Point mutations in a nanobody against a bacterial LysR family regulator

The target, a LysR family transcriptional regulator: MDLKKLRYFIAVAEELHFNRAASKLNMTQPPLTQQIQSLEEELGVKLLERTKRQVRLTAAGAVFLDESRRMVSQLEQAVMRTKRASQGKIGHLSIAFVDSAVGGMLVNVIKGFRERFPEVELSLSSQFKRIITSVS

The starting nanobody, numbered sequentially along its chain: QVQLVESGGGLVQAGGSLRLSCAASGITDSIFFMGWYRQAPGKERELVAGIFSITGRTYYADSVKGRFTISRDNAKNTVYLQMNSLKPEDTAVYYCAAIVLDSSRYEYWGQGTQVTVSS

Predicted structure:
């Protein structure tokens, strides 16, 4: 799971329409759908329900949307603090901070999700497990 | 990867206006933040204004609040800086920059565009 998949999920969750979300993201629908399906597989849960005419959030999807929005806001604030402190310096310190903040925020999203949906079994990818381990 | 091209700089009298543009190309769907920095001779580079791709939230340095406006055209992957009520103190090279998550190179920079405000 990465920030790109969260961005795509937030767009679909806010539009409740894959074509409109894809247009806002300046992409076509098939890769967007694939990224959402990949996210659901990594979480082991459906976030969206689709019929031929309608897209809606599941209960898990609504919770995940709230947690994802909170994480993105926290990341934005962290980036701004770093950029102000570094005065635009291109350097390893700025890169290391962004990596650490993303990993820590993803862990908090998963933790908050598990607290709200304790009966849902979560499947974590190897890439996501590495991110969690590197933050600890 | 990501390439940034600035345009719109130039010479303008104090109190005038300019609009800077920054067009992004390449793998742009991973851009998290785009912003404008400026560097006057003998001074450190400073963040002037920025916009986040996911939320659209904006940032402005105190020295430009109320005079500068940043905006983004998602369809063109272009960020604009509208600079009004320009002062001689705004004279600098203005650089567009992007933060790209999911890349080994997290920051990309344009070549810069000169803005000169005459008194």
């Amino acid at each position: 799971m990465d920030l790109k998949k969260l961005r795509y999920f937030i767009a679909v969750a806010e539009e409740l329409h894959f074509n409109r979300a894809a247009s806002k993201l300046n992409m076509t629908q098939p890769p967007l759908t694939q990224q959402i399906q990949s996210l659901e597989e990594e979480l082991g849960v459906k976030l969206l329900e689709r019929t031929k005419r309608q897209v809606r959030l599941t209960a898990a999807g609504a919770v995940f949307l709230d947690e994802s929005r909170r994480m993105v806001s926290q990341l934005e604030q962290a980036v701004m603090r770093t950029k102000r402190a570094s005065q635009g310096k291109i350097g390893h310190l700025s890169i290391a901070f962004v990596d650490s903040a993303v990993g820590g925020m993803l862990v908090n999203v998963i933790k908050g999700f598990r607290e709200r949906f304790p009966e849902v079994e979560l499947s974590l990818s190897s890439q996501f497990k590495r991110i969690i381990t590197s933050v600890s | 990867q990501v390439q940034l091209v600035e345009s719109g700089g130039g010479l303008v009298q104090a109190g005038g206006s300019l609009r800077l543009s920054c067009a992004a190309s390449g793998i742009t769907d991973s851009i998290f933040f785009m912003g404008w920095y400026r560097q006057a001779p003998g001074k450190e580079r400073e963040l002037v204004a920025g916009i986040f791709s996911i939320t659209g939230r904006t940032y402005y340095a105190d020295s430009v609040k109320g005079r500068f406006t940043i905006s983004r055209d998602n369809a063109k992957n272009t960020v604009y800086l509208q600079m009004n009520s320009l002062k001689p103190e705004d004279t600098a090279v203005y650089y567009c920059a992007a933060i790209v998550l999911d890349s080994s190179r997290y920051e990309y920079w344009g070549q810069g565009t000169q803005v000169t405000v005459s008194s």

All structures and effects on binding are computed, with a model scoring each interface, and none is measured.

The first variant changes phenylalanine 52 to threonine in CDR2 and tyrosine 106 to aspartate in CDR3, and is predicted to bind worse than the starting design. Phe52 lies against the target's Glu76, Val79 and Met80, while Tyr106 touches its Ile95 and hydrogen-bonds to its Asp99. The variant cannot be placed reliably, and losing either ring could be responsible.

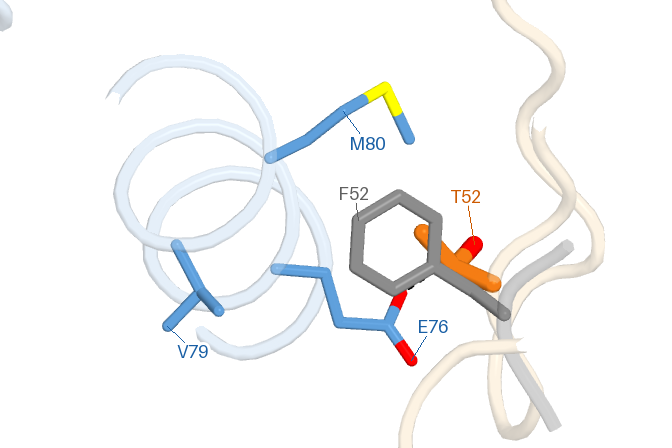
Phenylalanine 52 to threonine near target Glu76, Val79 and Met80, with the old side chain gray, the new one orange and target residues blue. These views use one predicted model apiece and draw its polar contacts as dashes; the text counts only contacts that most of the models share.

With threonine 55 to lysine and tyrosine 59 to aspartate, both in CDR2, predicted affinity decreases. Thr55 originally hydrogen-bonds to the target's Glu76, and Tyr59 rests on its Met80 and Arg84. Both new charges look complementary to these neighbors, but no dependable pose emerges, and the two effects cannot be separated.

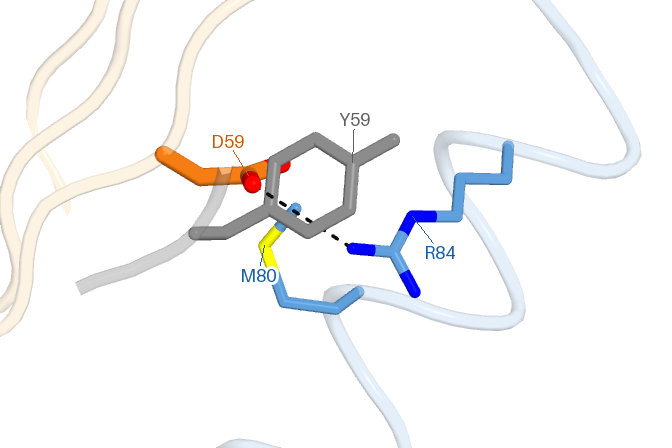
Tyrosine 59 to aspartate, beside target Met80 and Arg84.

Changing aspartate 29 to leucine in CDR1 gives a variant that is inferior by the score. Asp29 hydrogen-bonds to the target's Tyr8 and makes a backbone hydrogen bond with its Arg7. Leucine's side chain cannot hydrogen-bond, but with the pose uncertain, the cause remains open.

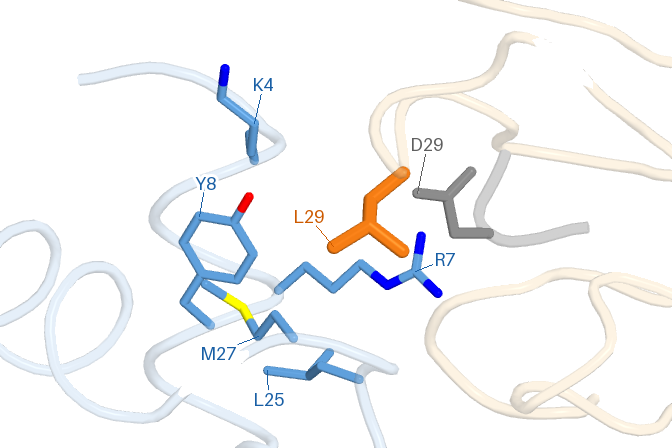
Aspartate 29 to leucine, near target Lys4, Arg7 and Tyr8.

Leucine 101 to valine with serine 104 to alanine, both in CDR3, leaves predicted affinity about the same. The shorter valine keeps leucine's contact with the target's Leu3 but no longer reaches Val98, and Ser104 had only grazed the target's Ile95. The starting design remains the best so far.

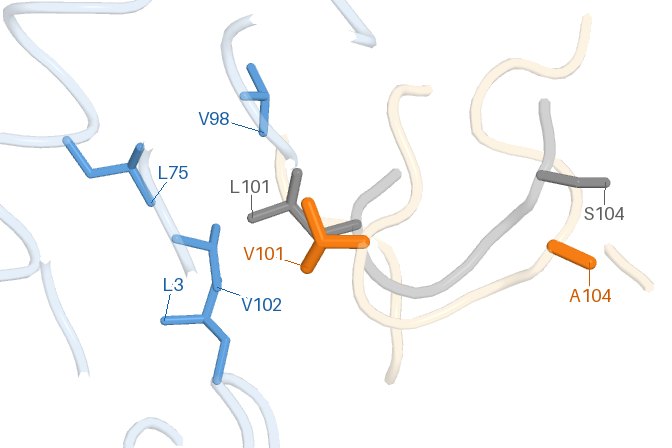
Leucine 101 to valine and serine 104 to alanine, with target Leu3, Leu75, Val98 and Val102.

Mutating phenylalanine 33 to isoleucine in CDR1 yields a nanobody predicted to bind worse. The ring sits against the target's Met80, and the isoleucine variant finds no clear binding position. Being hydrophobic is apparently not enough here.

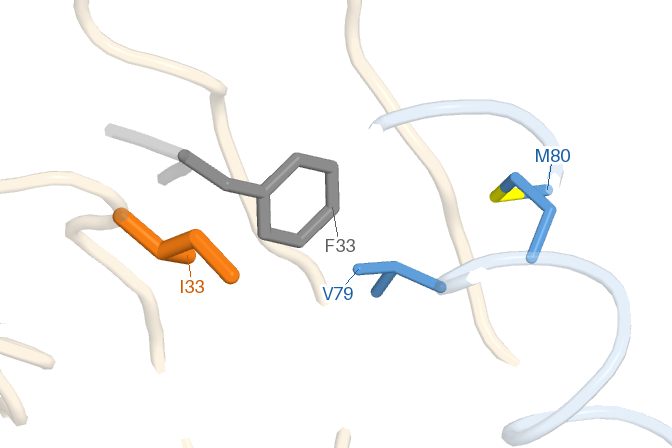
Phenylalanine 33 to isoleucine, next to target Val79 and Met80.

Aspartate 29 to isoleucine scores about level with the starting design. The backbone hydrogen bond with the target's Arg7 survives, and packing against Tyr8 replaces the hydrogen bond to it. The acid therefore seems dispensable, though the contacts do not explain why leucine fares worse than isoleucine.

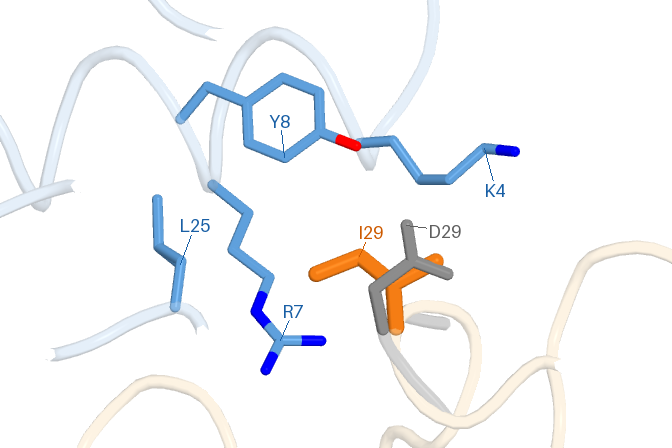
Aspartate 29 to isoleucine, near target Lys4, Arg7 and Tyr8.

When CDR1 receives phenylalanine 32 to glycine, predicted affinity decreases sharply. The ring covers Leu75, Glu76 and Val79 on a target helix, and without it the model cannot settle on a complex. Glycine probably leaves this largely nonpolar patch unfilled.

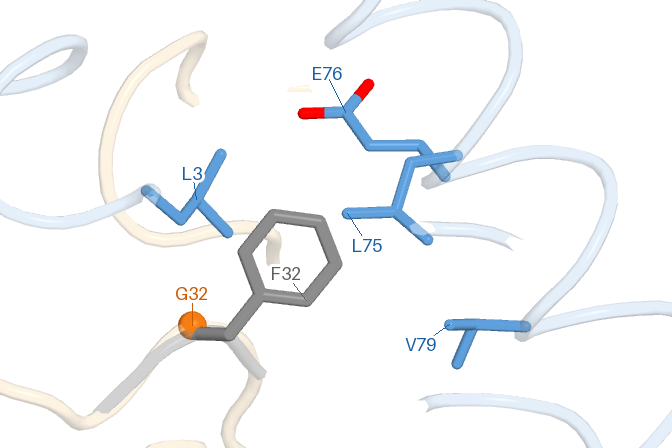
Phenylalanine 32 to glycine, laid onto the earlier pose, with target Leu3, Leu75, Glu76 and Val79.

The variant with glutamate 107 to glycine in CDR3 is predicted to bind much worse. Glu107 forms a salt bridge with the target's Lys83. Glycine removes that pairing and may also loosen the loop, and the resulting pose is unreliable.

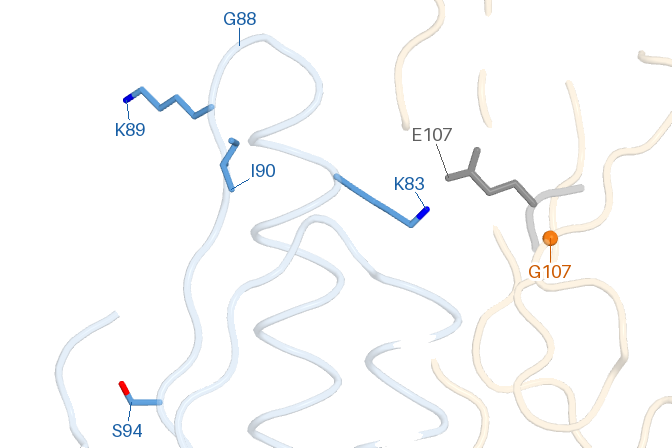
Glutamate 107 to glycine, near target Lys83, Lys89 and Ile90.

Glutamate 107 to arginine leaves predicted affinity roughly unchanged. Arginine makes no lasting target contact, and the nanobody shifts so that its Asp29 trades hydrogen bonds to the target's Arg7 and Tyr8 for a salt bridge with Lys4. Since the Lys83 bridge is lost here too, that loss alone seems unlikely to explain the glycine result. The starting design stays.

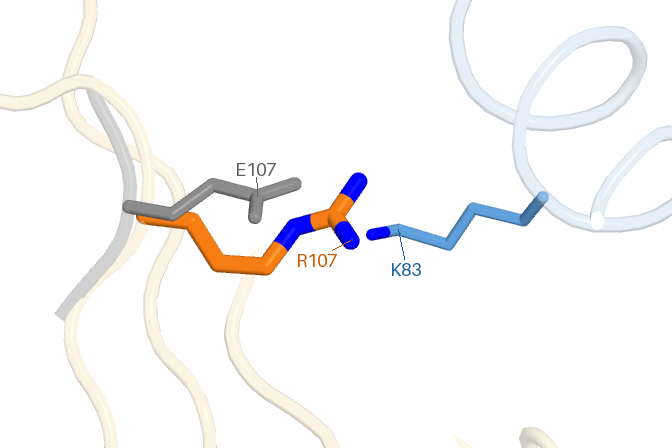
Glutamate 107 to arginine near target Lys83, with the old nanobody laid onto the new pose.

With phenylalanine 33 to glutamate, predicted affinity increases. Instead of resting on the target's Met80, position 33 now forms a salt bridge with Lys83, taking over from the nanobody's Glu107. Framework Glu44 also pairs with the target's Lys89. An acid seems to suit this lysine-bearing surface better than phenylalanine or isoleucine, and the variant becomes the best design so far.

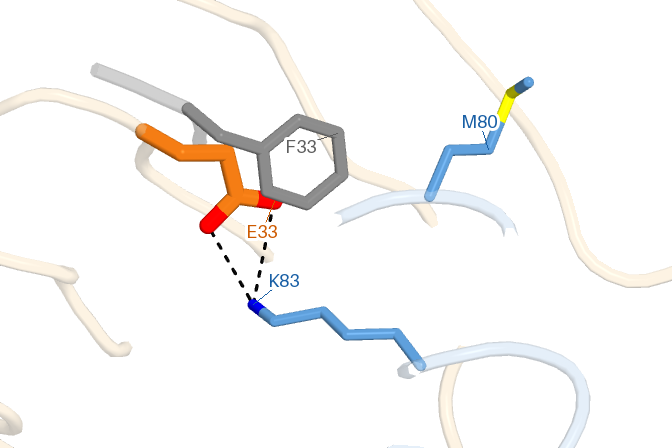
Phenylalanine 33 to glutamate, beside target Met80 and Lys83.

Adding tyrosine 59 to glutamate and leucine 101 to phenylalanine produces a design that is superior by the score. Glu59 keeps tyrosine's contact with the target's Met80 and gives Lys83 another acidic partner. Leu101 touches only the target's Leu3 in the preceding design, whereas Phe101 also reaches Leu75, Val98 and Val102. Charge pairing and fuller hydrophobic packing could each contribute, and both mutations are carried forward.

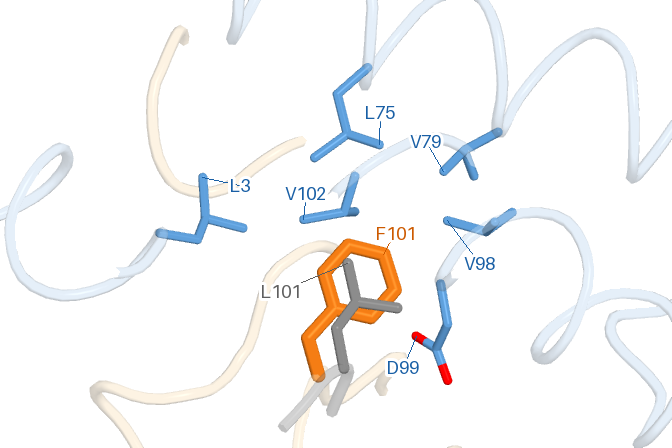
Leucine 101 to phenylalanine, among target Leu3, Leu75, Val98 and Val102.

Isoleucine 54 to valine in CDR2 is predicted to bind about as well as the best design so far. Valine preserves the contacts with the target's Arg7 and Val72 and also touches Ile10. Either branched side chain appears to fit, and Ile54 is retained.

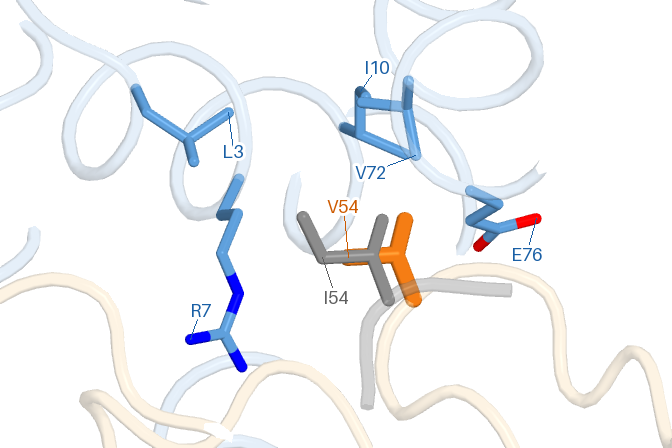
Isoleucine 54 to valine, near target Arg7, Ile10 and Val72.

After serine 53 to isoleucine, also in CDR2, the nanobody is predicted to bind better. Both side chains merely brush the target's Arg7, so direct contacts do not explain the gain. The effect may be indirect, since the nanobody's Asn74 now meets the target's Lys24 and its Ile99 meets the target's Ile95. This is now the best design so far.

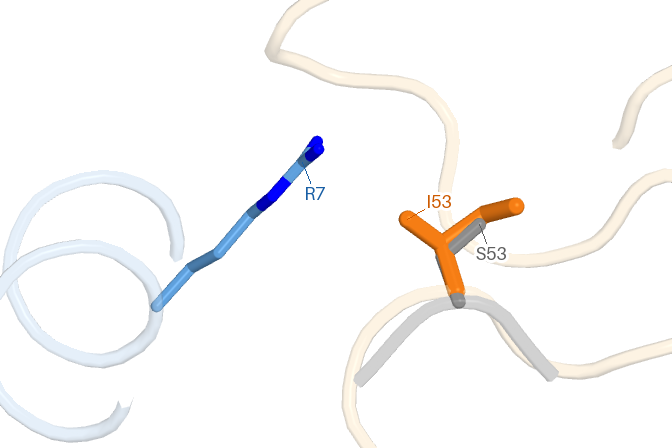
Serine 53 to isoleucine, beside target Arg7.

Phenylalanine 32 to tryptophan together with tyrosine 106 to serine is far inferior by the score. Trp32 keeps the target's Leu3 and Leu75 and gains Val72, but gives up Glu76 and Val79. Tyr106 lies across the target's His92, Ile95, Ala96 and Asp99, while serine only skims Leu93. Either disruption could account for the drop.

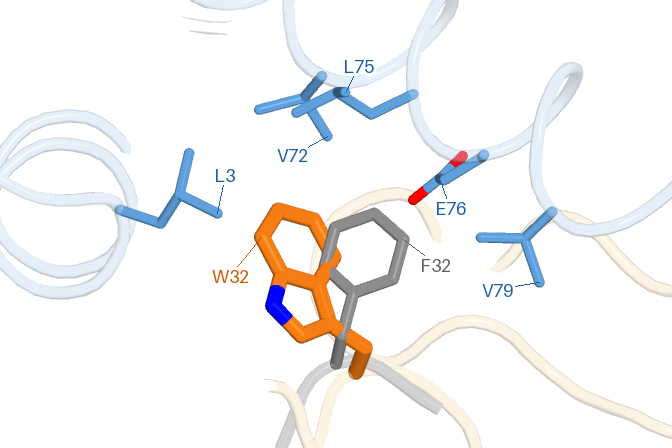
Phenylalanine 32 to tryptophan, with target Leu3, Val72, Leu75, Glu76 and Val79.

Predicted affinity decreases steeply with glutamate 33 to leucine. The salt bridge from this position to the target's Lys83 disappears, and leucine makes only glancing contact with Val79 and Met80. The nanobody's Phe32 also loses its hold on Val79. This supports the inference that position 33 does best with a charge matched to the lysine.

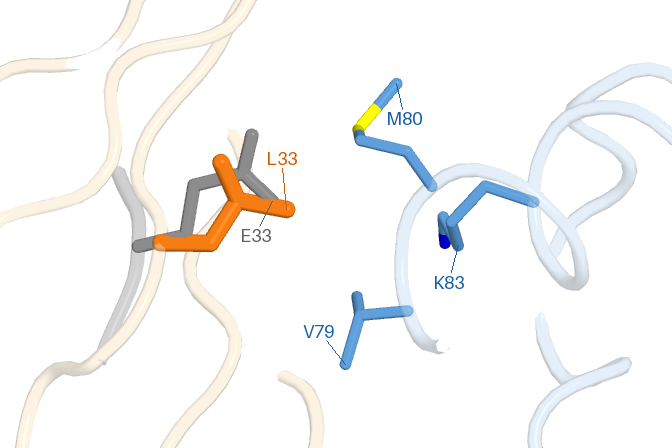
Glutamate 33 to leucine, near target Val79, Met80 and Lys83.

A variant combining serine 30 to asparagine in CDR1 with tyrosine 106 to tryptophan is predicted to bind worse. Position 30 stays peripheral, grazing the target's Lys4 instead of Arg7. Trp106 touches the target's Leu93 and Ile95 but loses His92, Ala96 and Asp99. A poorer fit of the larger ring is plausible, although neither mutation is tested alone.

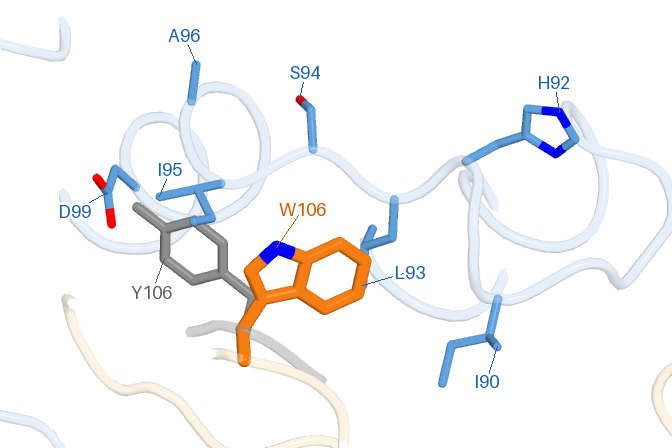
Tyrosine 106 to tryptophan, with target His92, Leu93, Ile95, Ala96 and Asp99.

On its own, phenylalanine 32 to tryptophan greatly decreases predicted affinity. The larger ring again gains the target's Val72 and loses Val79, and framework Leu47 and Asn74 lose their target contacts, suggesting that the extra bulk unsettles the wider interface. This mutation could thus explain the earlier large drop without any help from serine at 106.

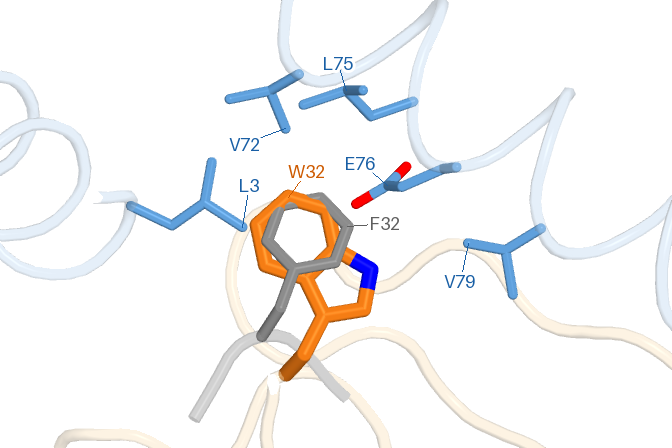
Phenylalanine 32 to tryptophan alone, with target Leu3, Val72, Leu75, Glu76 and Val79.

Phenylalanine 32 to isoleucine is predicted to bind far worse. Where phenylalanine spans the target's Leu3, Leu75, Glu76 and Val79, isoleucine scarcely reaches Leu3, and the nanobody's Phe101 also parts from Val79. Taken with glycine and tryptophan, this suggests a site closely matched to phenylalanine's size and flat shape.

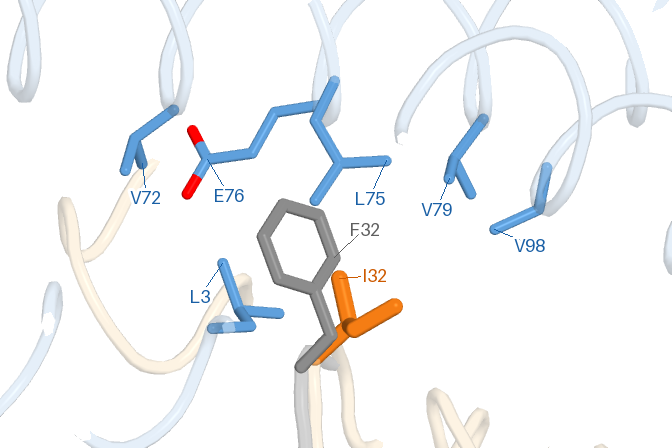
Phenylalanine 32 to isoleucine, with target Leu3, Leu75, Glu76 and Val79.

The best design overall carries phenylalanine 33 to glutamate, serine 53 to isoleucine, tyrosine 59 to glutamate and leucine 101 to phenylalanine. It is predicted to bind far better than the starting nanobody, with moderate confidence in the modelled interface.

Its sequence: QVQLVESGGGLVQAGGSLRLSCAASGITDSIFEMGWYRQAPGKERELVAGIFIITGRTEYADSVKGRFTISRDNAKNTVYLQMNSLKPEDTAVYYCAAIVFDSSRYEYWGQGTQVTVSS

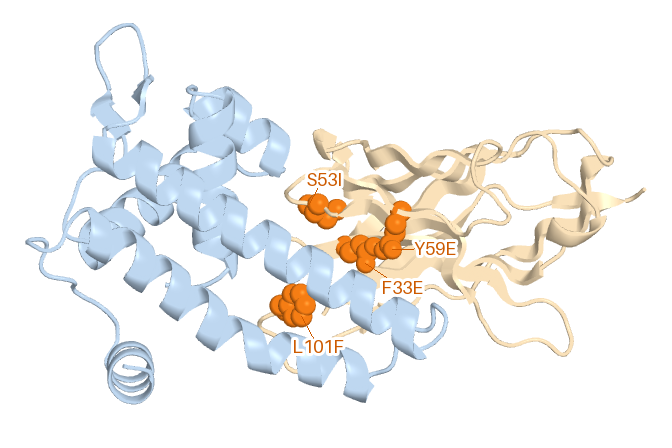
The final complex, with the target pale blue, the nanobody pale orange and side chains that differ from the start as orange spheres.

The predictions favor a binder that covers the target's hydrophobic helical surface and offers acids to the nearby lysines. Nanobody Phe32 and Phe101 share the patch around the target's Leu3, Leu75 and Val79, and position 32 tolerates none of the replacements tried. Glu33 and Glu59 pair with the target's Lys83, and Glu44 with its Lys89. The evidence is strongest for Glu33, since Glu59 and Phe101 are only tested together.

Around this core, the favored design keeps Phe52, Thr55 and Arg57 against the target's Glu76, and Tyr106 against its Ile95 and Asp99, though none of these is mutated alone. Isoleucine is preferred to serine at nanobody position 53, while 54 accepts isoleucine or valine. The predictions argue against smaller or bulkier residues at 32, hydrophobic residues in place of Glu33, leucine at 29 and glycine at 107.